A nanobody against a Variovorax Cro/Cl family transcriptional regulator

Sequence of the target, a Cro/Cl family transcriptional regulator from Variovorax: MKKSRALELLGGSVGAAAKSIGRISSAAISQWPEDLPPRIEDRVLAALARKYLPPEMLGDGVGAPGAGARDGSGAHA

Starting nanobody, numbered sequentially along the chain: QVQLQESGGGLVQAGGSLRLSCAASGSFDGVLAQGWYRQAPGKQRELVAAILYNGAHWYANSVKGRFTISRDNAANTVYLQMNSLKPEDTAVYYCNVRVVSGSVPFTGYWGQGTQVTVSS

The two are predicted to dock like this:
């Protein structure tokens, strides 16, 4: 994924992208390479998933601490 | 253009197993999630299982421990292994893929559905 495309999808600025991704500064995003490495792309996809996927697909506990485990011990619920 | 083809549905006795497949003709870019929904007659469509972009799996409580979702990236195929089937699992099962497309909105792809019937 290109950095320019990721920024467009995340609100069109490094500030908007930093807010959407969380736990990253706009200065850090400004330093991203144009061809995003996989670890950075995963953070972009995580932000997009929170924003655009149906909540049932993410589970009830996305963004809510204290939800159960994911796999079979009460994940997200 | 991406097309999804479900297969593996059919009639099975309670306690039996089926494996659903969802093959893509084409390629996805920016996949956020792949999943299976089902809809029984007179009921709302419900999410059954999903694989997220990060490999996390999600299951509805009614199928936990019995159903397993998996993905073969080389074959561009998502599977749903359904074990210990019950009559209440009877439904049309739909494959769904959510992708990043353009700026916004996201494009979701749906299969046509495959019937699963579990008899007692």
């Amino acid at each position: 994924m290109k950095k320019s495309r990721a920024l467009e999808l995340l609100g069109g600025s490094v500030g908007a992208a930093a807010k959407s991704i969380g736990r990253i500064s706009s200065a850090a995003i400004s330093q991203w390479p144009e061809d995003l490495p996989p670890r950075i792309e995963d953070r972009v996809l995580a932000a997009l998933a929170r924003k655009y996927l149906p909540p049932e697909m993410l589970g009830d506990g996305v963004g809510a601490p204290g939800a159960g485990a994911r796999d079979g011990s009460g994940a997200h619920a | 253009q991406v097309q999804l083809q479900e297969s593996g549905g059919g009639l099975v006795q309670a306690g039996g197993s089926l494996r659903l497949s969802c093959a893509a003709s084409g390629s996805f870019d920016g996949v956020l999630a792949q999943g299976w929904y089902r809809q029984a007659p007179g009921k709302q469509r419900e999410l059954v299982a999903a694989i997220l972009y990060n490999g996390a799996h999600w299951y509805a409580n009614s199928v936990k421990g019995r159903f397993t979702i998996s993905r073969d990236n080389a074959a561009n195929t998502v599977y749903l292994q359904m074990n210990s089937l019950k009559p209440e699992d009877t439904a049309v099962y739909y494959c769904n893929v959510r992708v990043v497309s353009g700026s916004v909105p996201f494009t979701g792809y749906w299969g046509q559905g495959t019937q699963v019937t579990v008899s007692s």

All structures and binding outcomes described here were computed, and none was measured.

1. The first step combined W58T in the binder's CDR2 with V104S in CDR3. W58 had only grazed target E56 and M57, while V104 had rested against target Y52. The pair was expected to help and became the incumbent, the best design so far. T58 hydrogen-bonded to the backbone of target M57, S104 made no lasting contact, and binder Y37 and Y53 gained hydrogen bonds to target E56 and the A46 backbone, respectively. These polar contacts probably outweighed the lost packing.

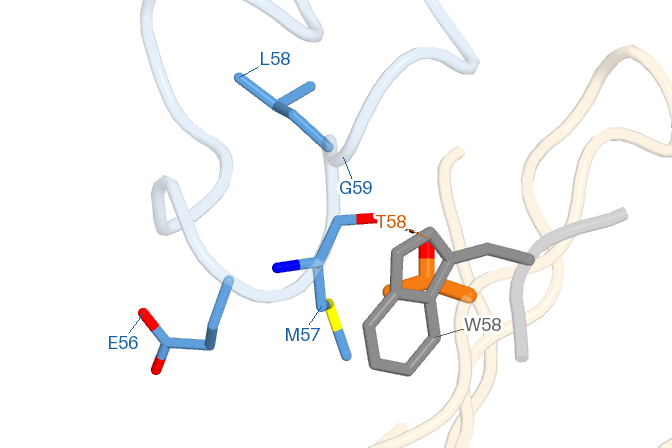
W58T beside target E56, M57, L58 and G59, with the old side chain gray, the new one orange and target residues blue. In every panel, a dashed line is a polar contact in that particular model; the discussion ignores those that don't recur across predictions.

2. Next came A33H in CDR1 and S104T. A33 had lain against target L53, and S104 had no regular partner. Together they were expected to hurt badly, and the incumbent stayed. The variant could not be placed reliably on the target. A polar ring may have been too much for the alanine's small hydrophobic space.

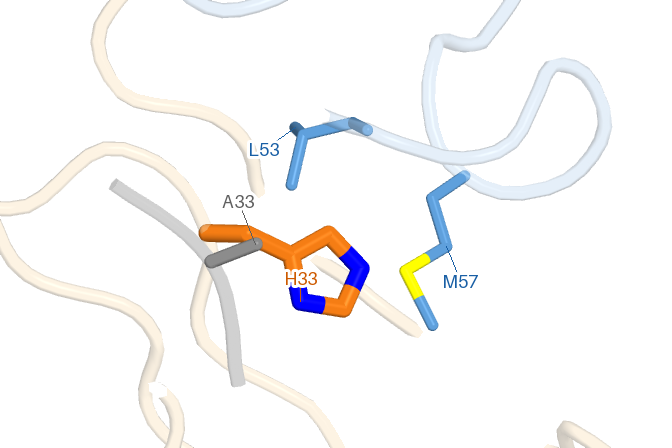
A33H with target L53 and M57.

3. R98E reversed the charge of a CDR3 residue that had leaned on target L53 and P54. This swap was expected to hurt and was dropped. E98 still reached L53 but exchanged P54 for target M57. A carboxylate probably suited this nonpolar patch less well than arginine's long aliphatic stem.

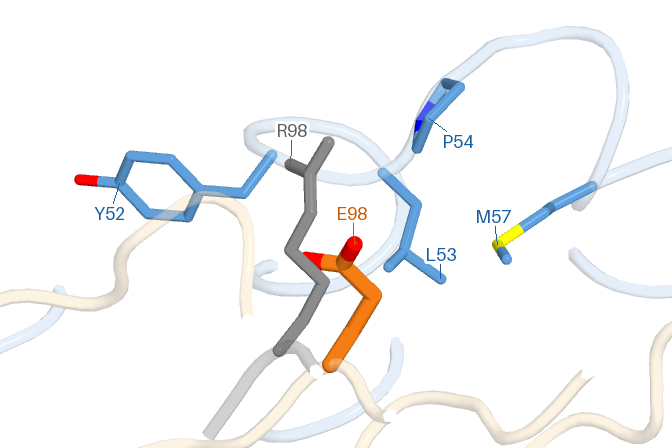
R98E with target Y52, L53, P54 and M57.

4. This step joined L52Y and Y53F in CDR2 to R98L and S104R in CDR3. Binder L52 had touched target G61, and Y53 had covered target L45 and A46 while hydrogen-bonding to the A46 backbone. R98 had met target L53 and P54, and S104 had been free. The set was expected to hurt severely and was discarded. No trustworthy complex emerged, so the loss could not be traced to any one swap.

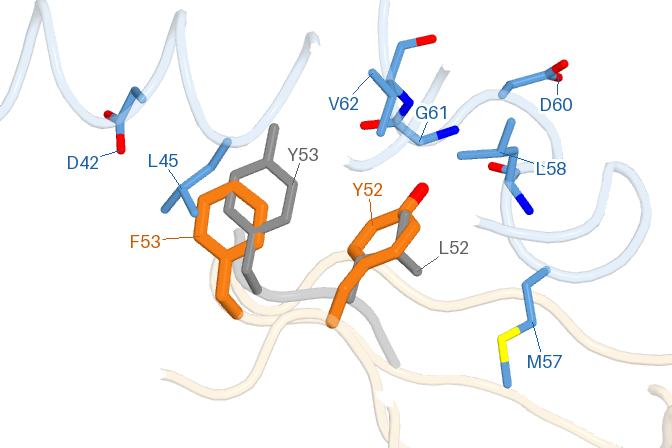
Y53F and L52Y, laid onto the earlier pose, with target D42, L45, M57, L58 and G61.

5. L52H and Y53V altered the same CDR2 residues, which had contacted target G61 and the helix bearing L45 and A46, respectively. They were expected to hurt, leaving the incumbent in place. The binder shifted, bringing H52 against target A49 and L58. V53 kept the helix contacts without the hydrogen bond, while binder N54 and A56 lost target G61 and binder L47 lost target M57. The new seating apparently gave up more than it gained.

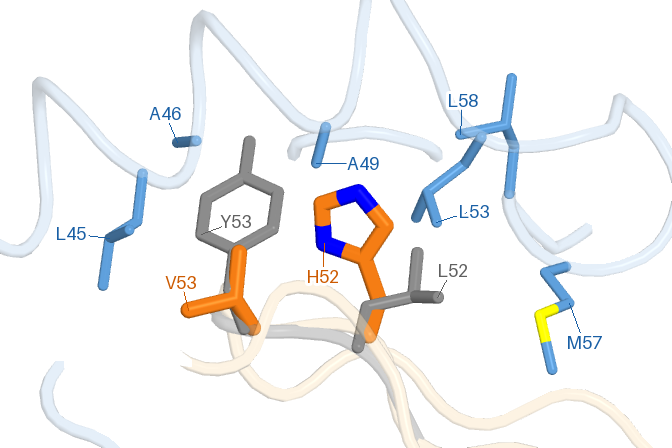
Y53V and L52H, with the old binder laid onto the new pose, near target L45, A46, A49 and L58.

6. L32I and A33P were tried together in CDR1. L32 had nestled among target L45, L48, A49 and L53, with A33 also touching L53. The swaps were expected to hurt and were not kept. The resulting binding mode was uncertain. Isoleucine branches near the backbone and proline restricts it, so either might have distorted a closely fitted loop.

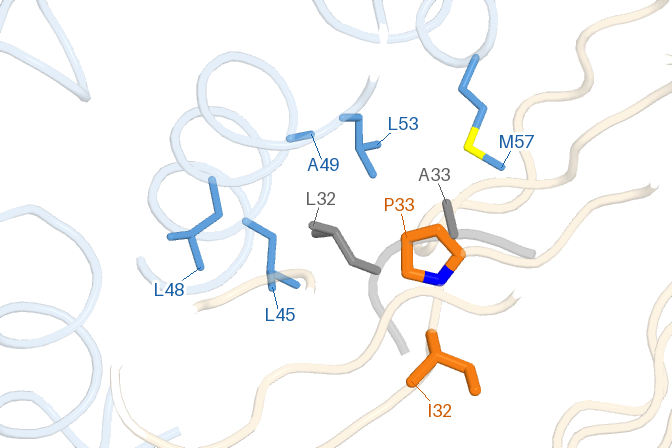
L32I and A33P, laid onto the earlier pose, with target L45, L48, A49 and L53.

7. L52I was paired with S101Y in CDR3. Binder L52 had sat against target G61, and S101 had just brushed target R5. These were expected to make little difference, so the incumbent remained. I52 kept G61 and added target L53, Y101 stayed marginal, and binder D29 lost its salt bridge to target R5. The gain and loss may have cancelled.

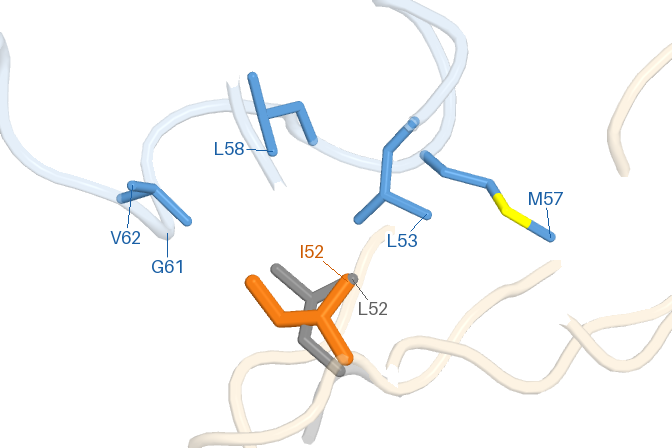
L52I with target L53, M57, L58, G61 and V62.

8. G35W in CDR1 and R98F introduced aromatic rings. G35 had lain at the edge of target M57, and R98 against target L53 and P54. The combination was expected to hurt greatly and was set aside. It gave no dependable pose. Crowding was a plausible cause, since a site occupied by glycine often has no room for tryptophan.

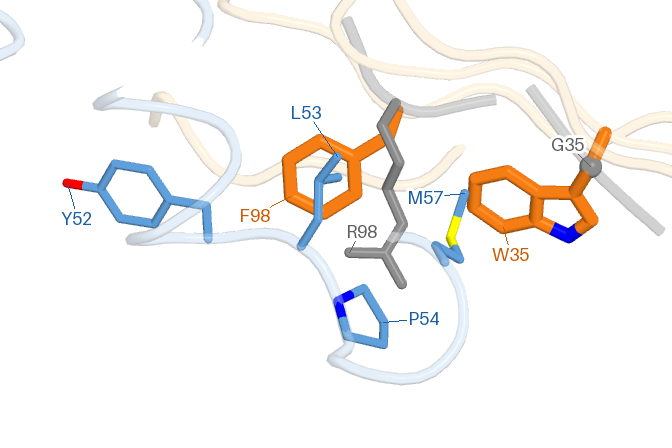
R98F and G35W with target Y52, L53, P54 and M57.

9. D29Y replaced the CDR1 aspartate that had formed a salt bridge with target R5. The swap was expected to help, giving a new incumbent. Y29 lay across target M1 and K2. Binder V100 gained contact with M1 and a backbone hydrogen bond to R5, and binder Y37 reached target M57, although binder Y53 lost its hydrogen bond. An aromatic face against the target's N-terminus was probably worth more than the charge pair, as exposed salt bridges often contribute little.

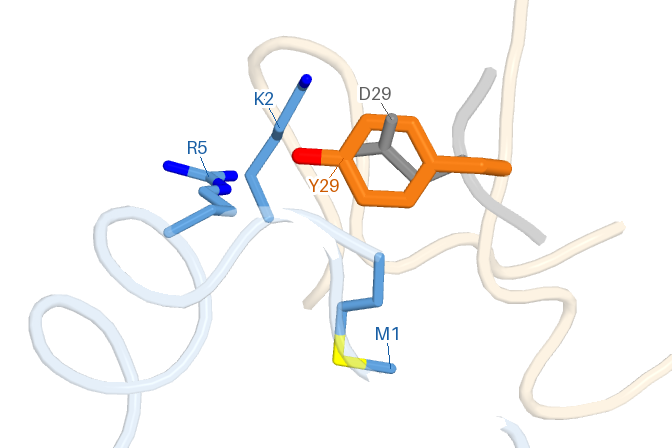
D29Y, with the old binder laid onto the new pose, beside target M1, K2 and R5.

10. F106V shrank a CDR3 side chain that had pressed against target Y52. It too was expected to help, and was carried forward. Valine kept the Y52 contact, binder V100 settled against target L9, and binder Y53 recovered its hydrogen bond to the target A46 backbone. Some contacts lapsed, including binder Y29 with target K2. The smaller residue may have let CDR3 fit more comfortably.

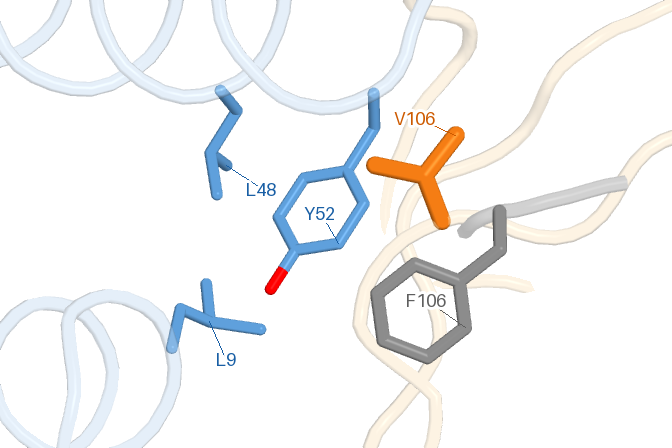
F106V with target L9, L48 and Y52.

11. A56R in CDR2 and P105R in CDR3 each added an arginine. A56 had touched target G61, and P105 had lain against target L9 and Y52. A large penalty came with this step, which was expected to hurt and was rejected. R56 only skimmed target L58, R105 only skimmed L9, and binder V100 lost target L48. In this setting neither arginine seemed to replace the packing it removed.

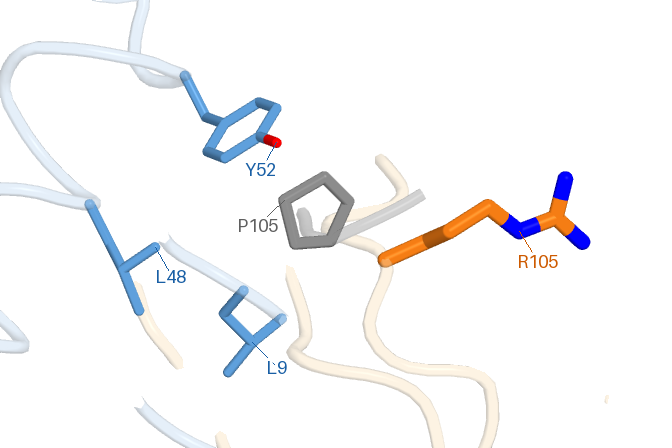
P105R with target L9, L48 and Y52.

12. S104I and V106I enlarged CDR3 near target Y52, which S104 had scarcely reached and V106 had contacted directly. They were expected to hurt, and the incumbent held. I106 kept the same partner and I104 found no stable one. The added bulk bought no new contact, but the contacts did not otherwise explain the loss.

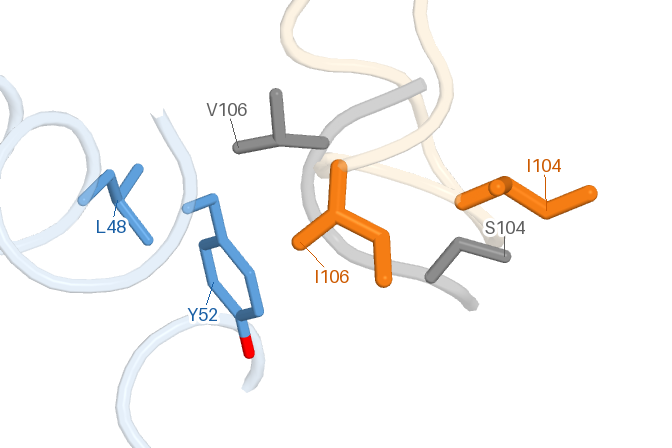
V106I and S104I with target L48 and Y52.

13. Y53F was combined with R98V. Binder Y53 had contacted target L45, A46 and V62 and hydrogen-bonded to the A46 backbone, while R98 had spanned target L53, P54 and M57. The pair was expected neither to help nor to hurt, and was not adopted. F53 lost the hydrogen bond but added target D42, and V98 retained only L53. Neither the hydroxyl nor the positive charge appeared indispensable.

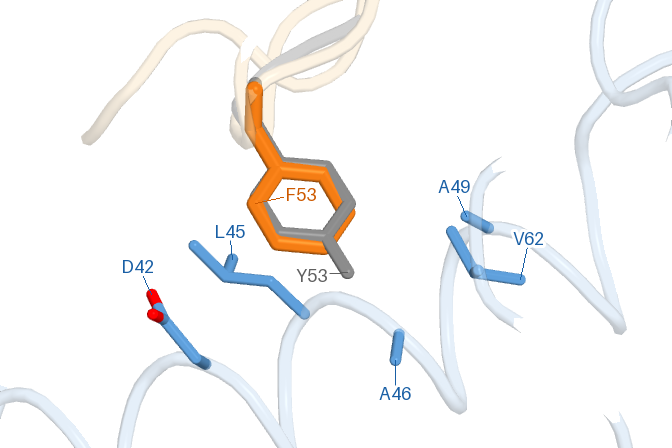
Y53F with target D42, L45, A46, A49 and V62.

14. G30L in CDR1 accompanied another try of A56R. G30 had made no consistent contact, and A56 had touched target G61. This pairing was expected to help and took over as incumbent. L30 reached target L45, while R56 kept G61 and formed a salt bridge with target D60. Binder Y37 regained target M57, and binder L32 lost target A49. Extra hydrophobic cover and the charge pair could each have contributed.

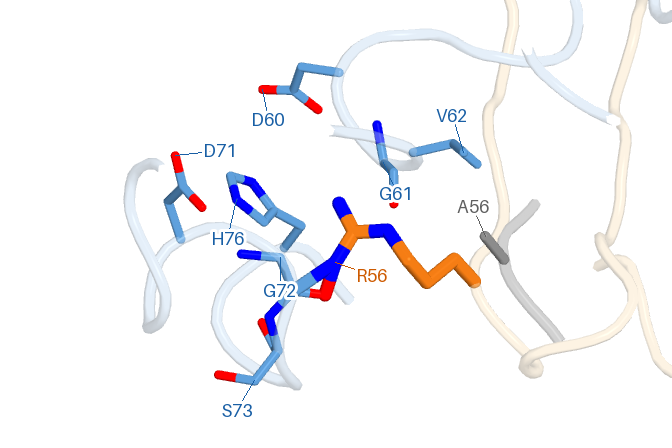
A56R with target D60, G61 and V62.

15. Y29W, L32W, T58I and R98S were made at once. Y29 had both touched and hydrogen-bonded to target R5, and L32 had sat among target L45, L48 and L53. T58 had bonded to the target M57 backbone, and R98 had covered target L53 and P54. The set was expected to hurt heavily and went no further. No credible pose was found. Tryptophan may have overfilled the leucine's site, and isoleucine lacks threonine's hydroxyl, but the causes could not be separated.

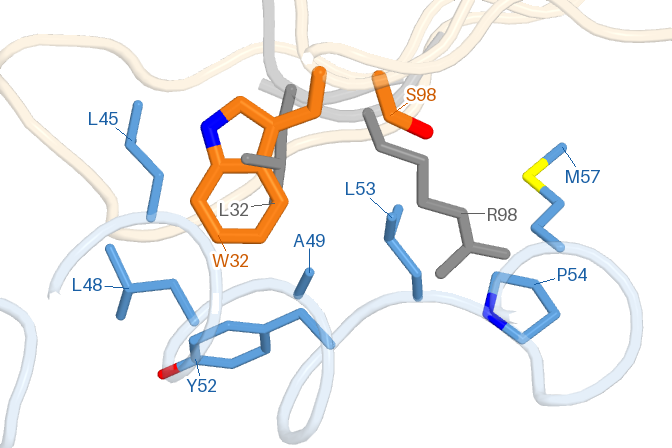
L32W and R98S with target L45, L48, L53 and P54.

16. L52Y returned, now with V106R. Binder L52 had been resting on target M57, and V106 on target Y52. The swaps were expected to hurt sharply, so the incumbent stood. The new tyrosine contacted target L53, M57 and V62 and hydrogen-bonded to the M57 backbone, but the binder moved. R106 hardly reached target Y52, binder L32 lost target L45, and binder Y53 lost its hydrogen bond. Local gains apparently failed to pay for the disturbance elsewhere.

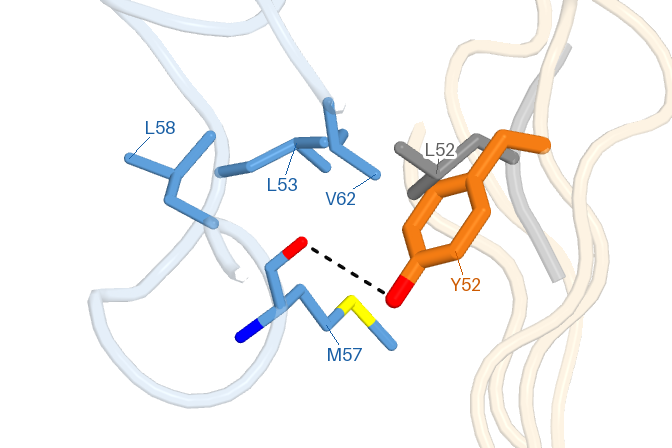
L52Y with target L53, M57, L58 and V62.

17. Y29S and A33G trimmed CDR1, where Y29 had engaged target R5 through packing and a hydrogen bond and A33 had met target L53. They were expected to hurt and were abandoned. Both smaller residues kept only glancing contact with those partners, and binder Y37 lost target M57. The likely cost was lost contact surface, perhaps along with a floppier loop.

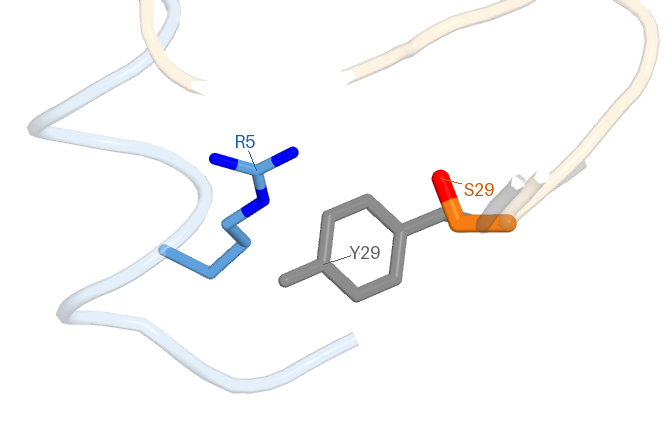
Y29S with target R5.

18. Q34W in CDR1 came with V100I, G102D and P105R in CDR3. Q34 had lacked a steady partner. V100 had touched target L9, G102 had grazed it, and P105 had contacted both L9 and target Y52. The group was expected to help and became the incumbent. I100 kept L9, while W34, D102 and R105 only brushed target M57, R5 and L9, respectively. Binder S104 and the S101 backbone gained hydrogen bonds to target R5, and binder L52 reached target L53, though binder L32 lost target L45. The benefit may have come from CDR3 rearranging around R5.

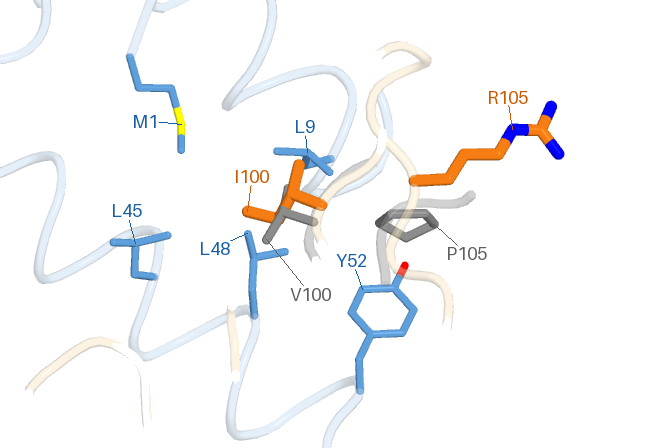
V100I and P105R with target M1, L9, L45, L48 and Y52.

19. R56H was tried with S104M. R56 by then had only faint contact with target L58, D60 and V62, whereas S104 had hydrogen-bonded to target R5 and touched target E8 and L9. This step was expected to hurt and was not retained. H56 met target G61, and M104 lay against R5 and L9 without the hydrogen bond. Losing that bond may have mattered, despite a new one between binder Y29 and target E41.

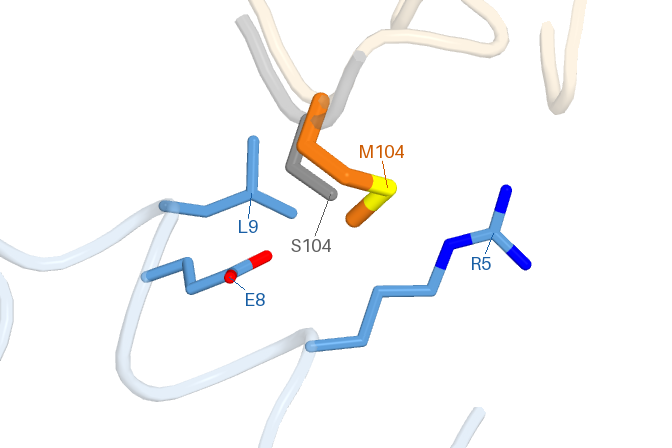
S104M with target R5, E8 and L9.

The best design overall came from step 18 and carried D29Y, G30L, Q34W, A56R, W58T, V100I, G102D, V104S, P105R and F106V. It had a confidently modelled interface and was predicted to bind far better than the starting nanobody.

Final sequence: QVQLQESGGGLVQAGGSLRLSCAASGSFYLVLAWGWYRQAPGKQRELVAAILYNGRHTYANSVKGRFTISRDNAANTVYLQMNSLKPEDTAVYYCNVRVISDSSRVTGYWGQGTQVTVSS

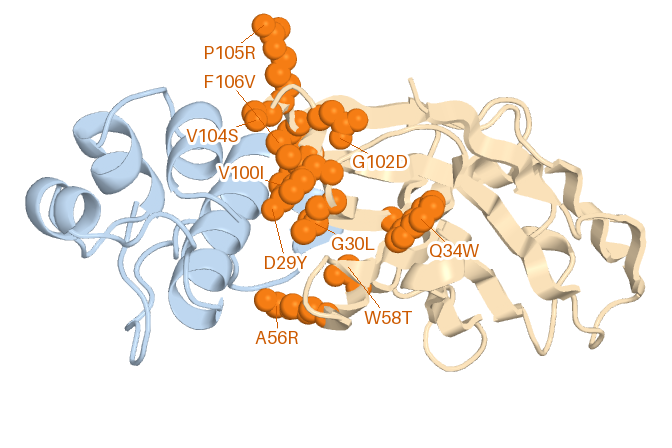
The final complex, with the target pale blue, the binder pale orange and side chains that differ from the start shown as orange spheres.

The predictions favored a closely fitted hydrophobic core over target L45, L48, L53 and M57. Binder L30, L32, A33, L47, A50 and L52 supplied it with small or medium aliphatic side chains, joined by an aromatic ring at binder position 53. R98 covered target L53 and P54, though valine was tolerated there alongside Y53F. Hydrogen bonds bordered this core, from binder Y37 to target E56 and from binder Y53 and T58 to the backbones of target A46 and M57.

Near the target's N-terminus, the predictions preferred tyrosine to aspartate at binder position 29, against target M1 and R5. They also favored an aliphatic residue at binder position 100 against target L9, and a serine at 104 able to hydrogen-bond to target R5. Against target Y52, valine did better than phenylalanine at binder position 106.

The clearest swap to avoid was glutamate at binder position 98. Changes at binder positions 32 and 33, tryptophan at 35, tyrosine or histidine at 52, and enlargement of S104 or V106 appeared only in disfavored variants, although always alongside other swaps. Context mattered as well, since A56R and P105R were expected to hurt badly when first paired, yet both ended up in the best design.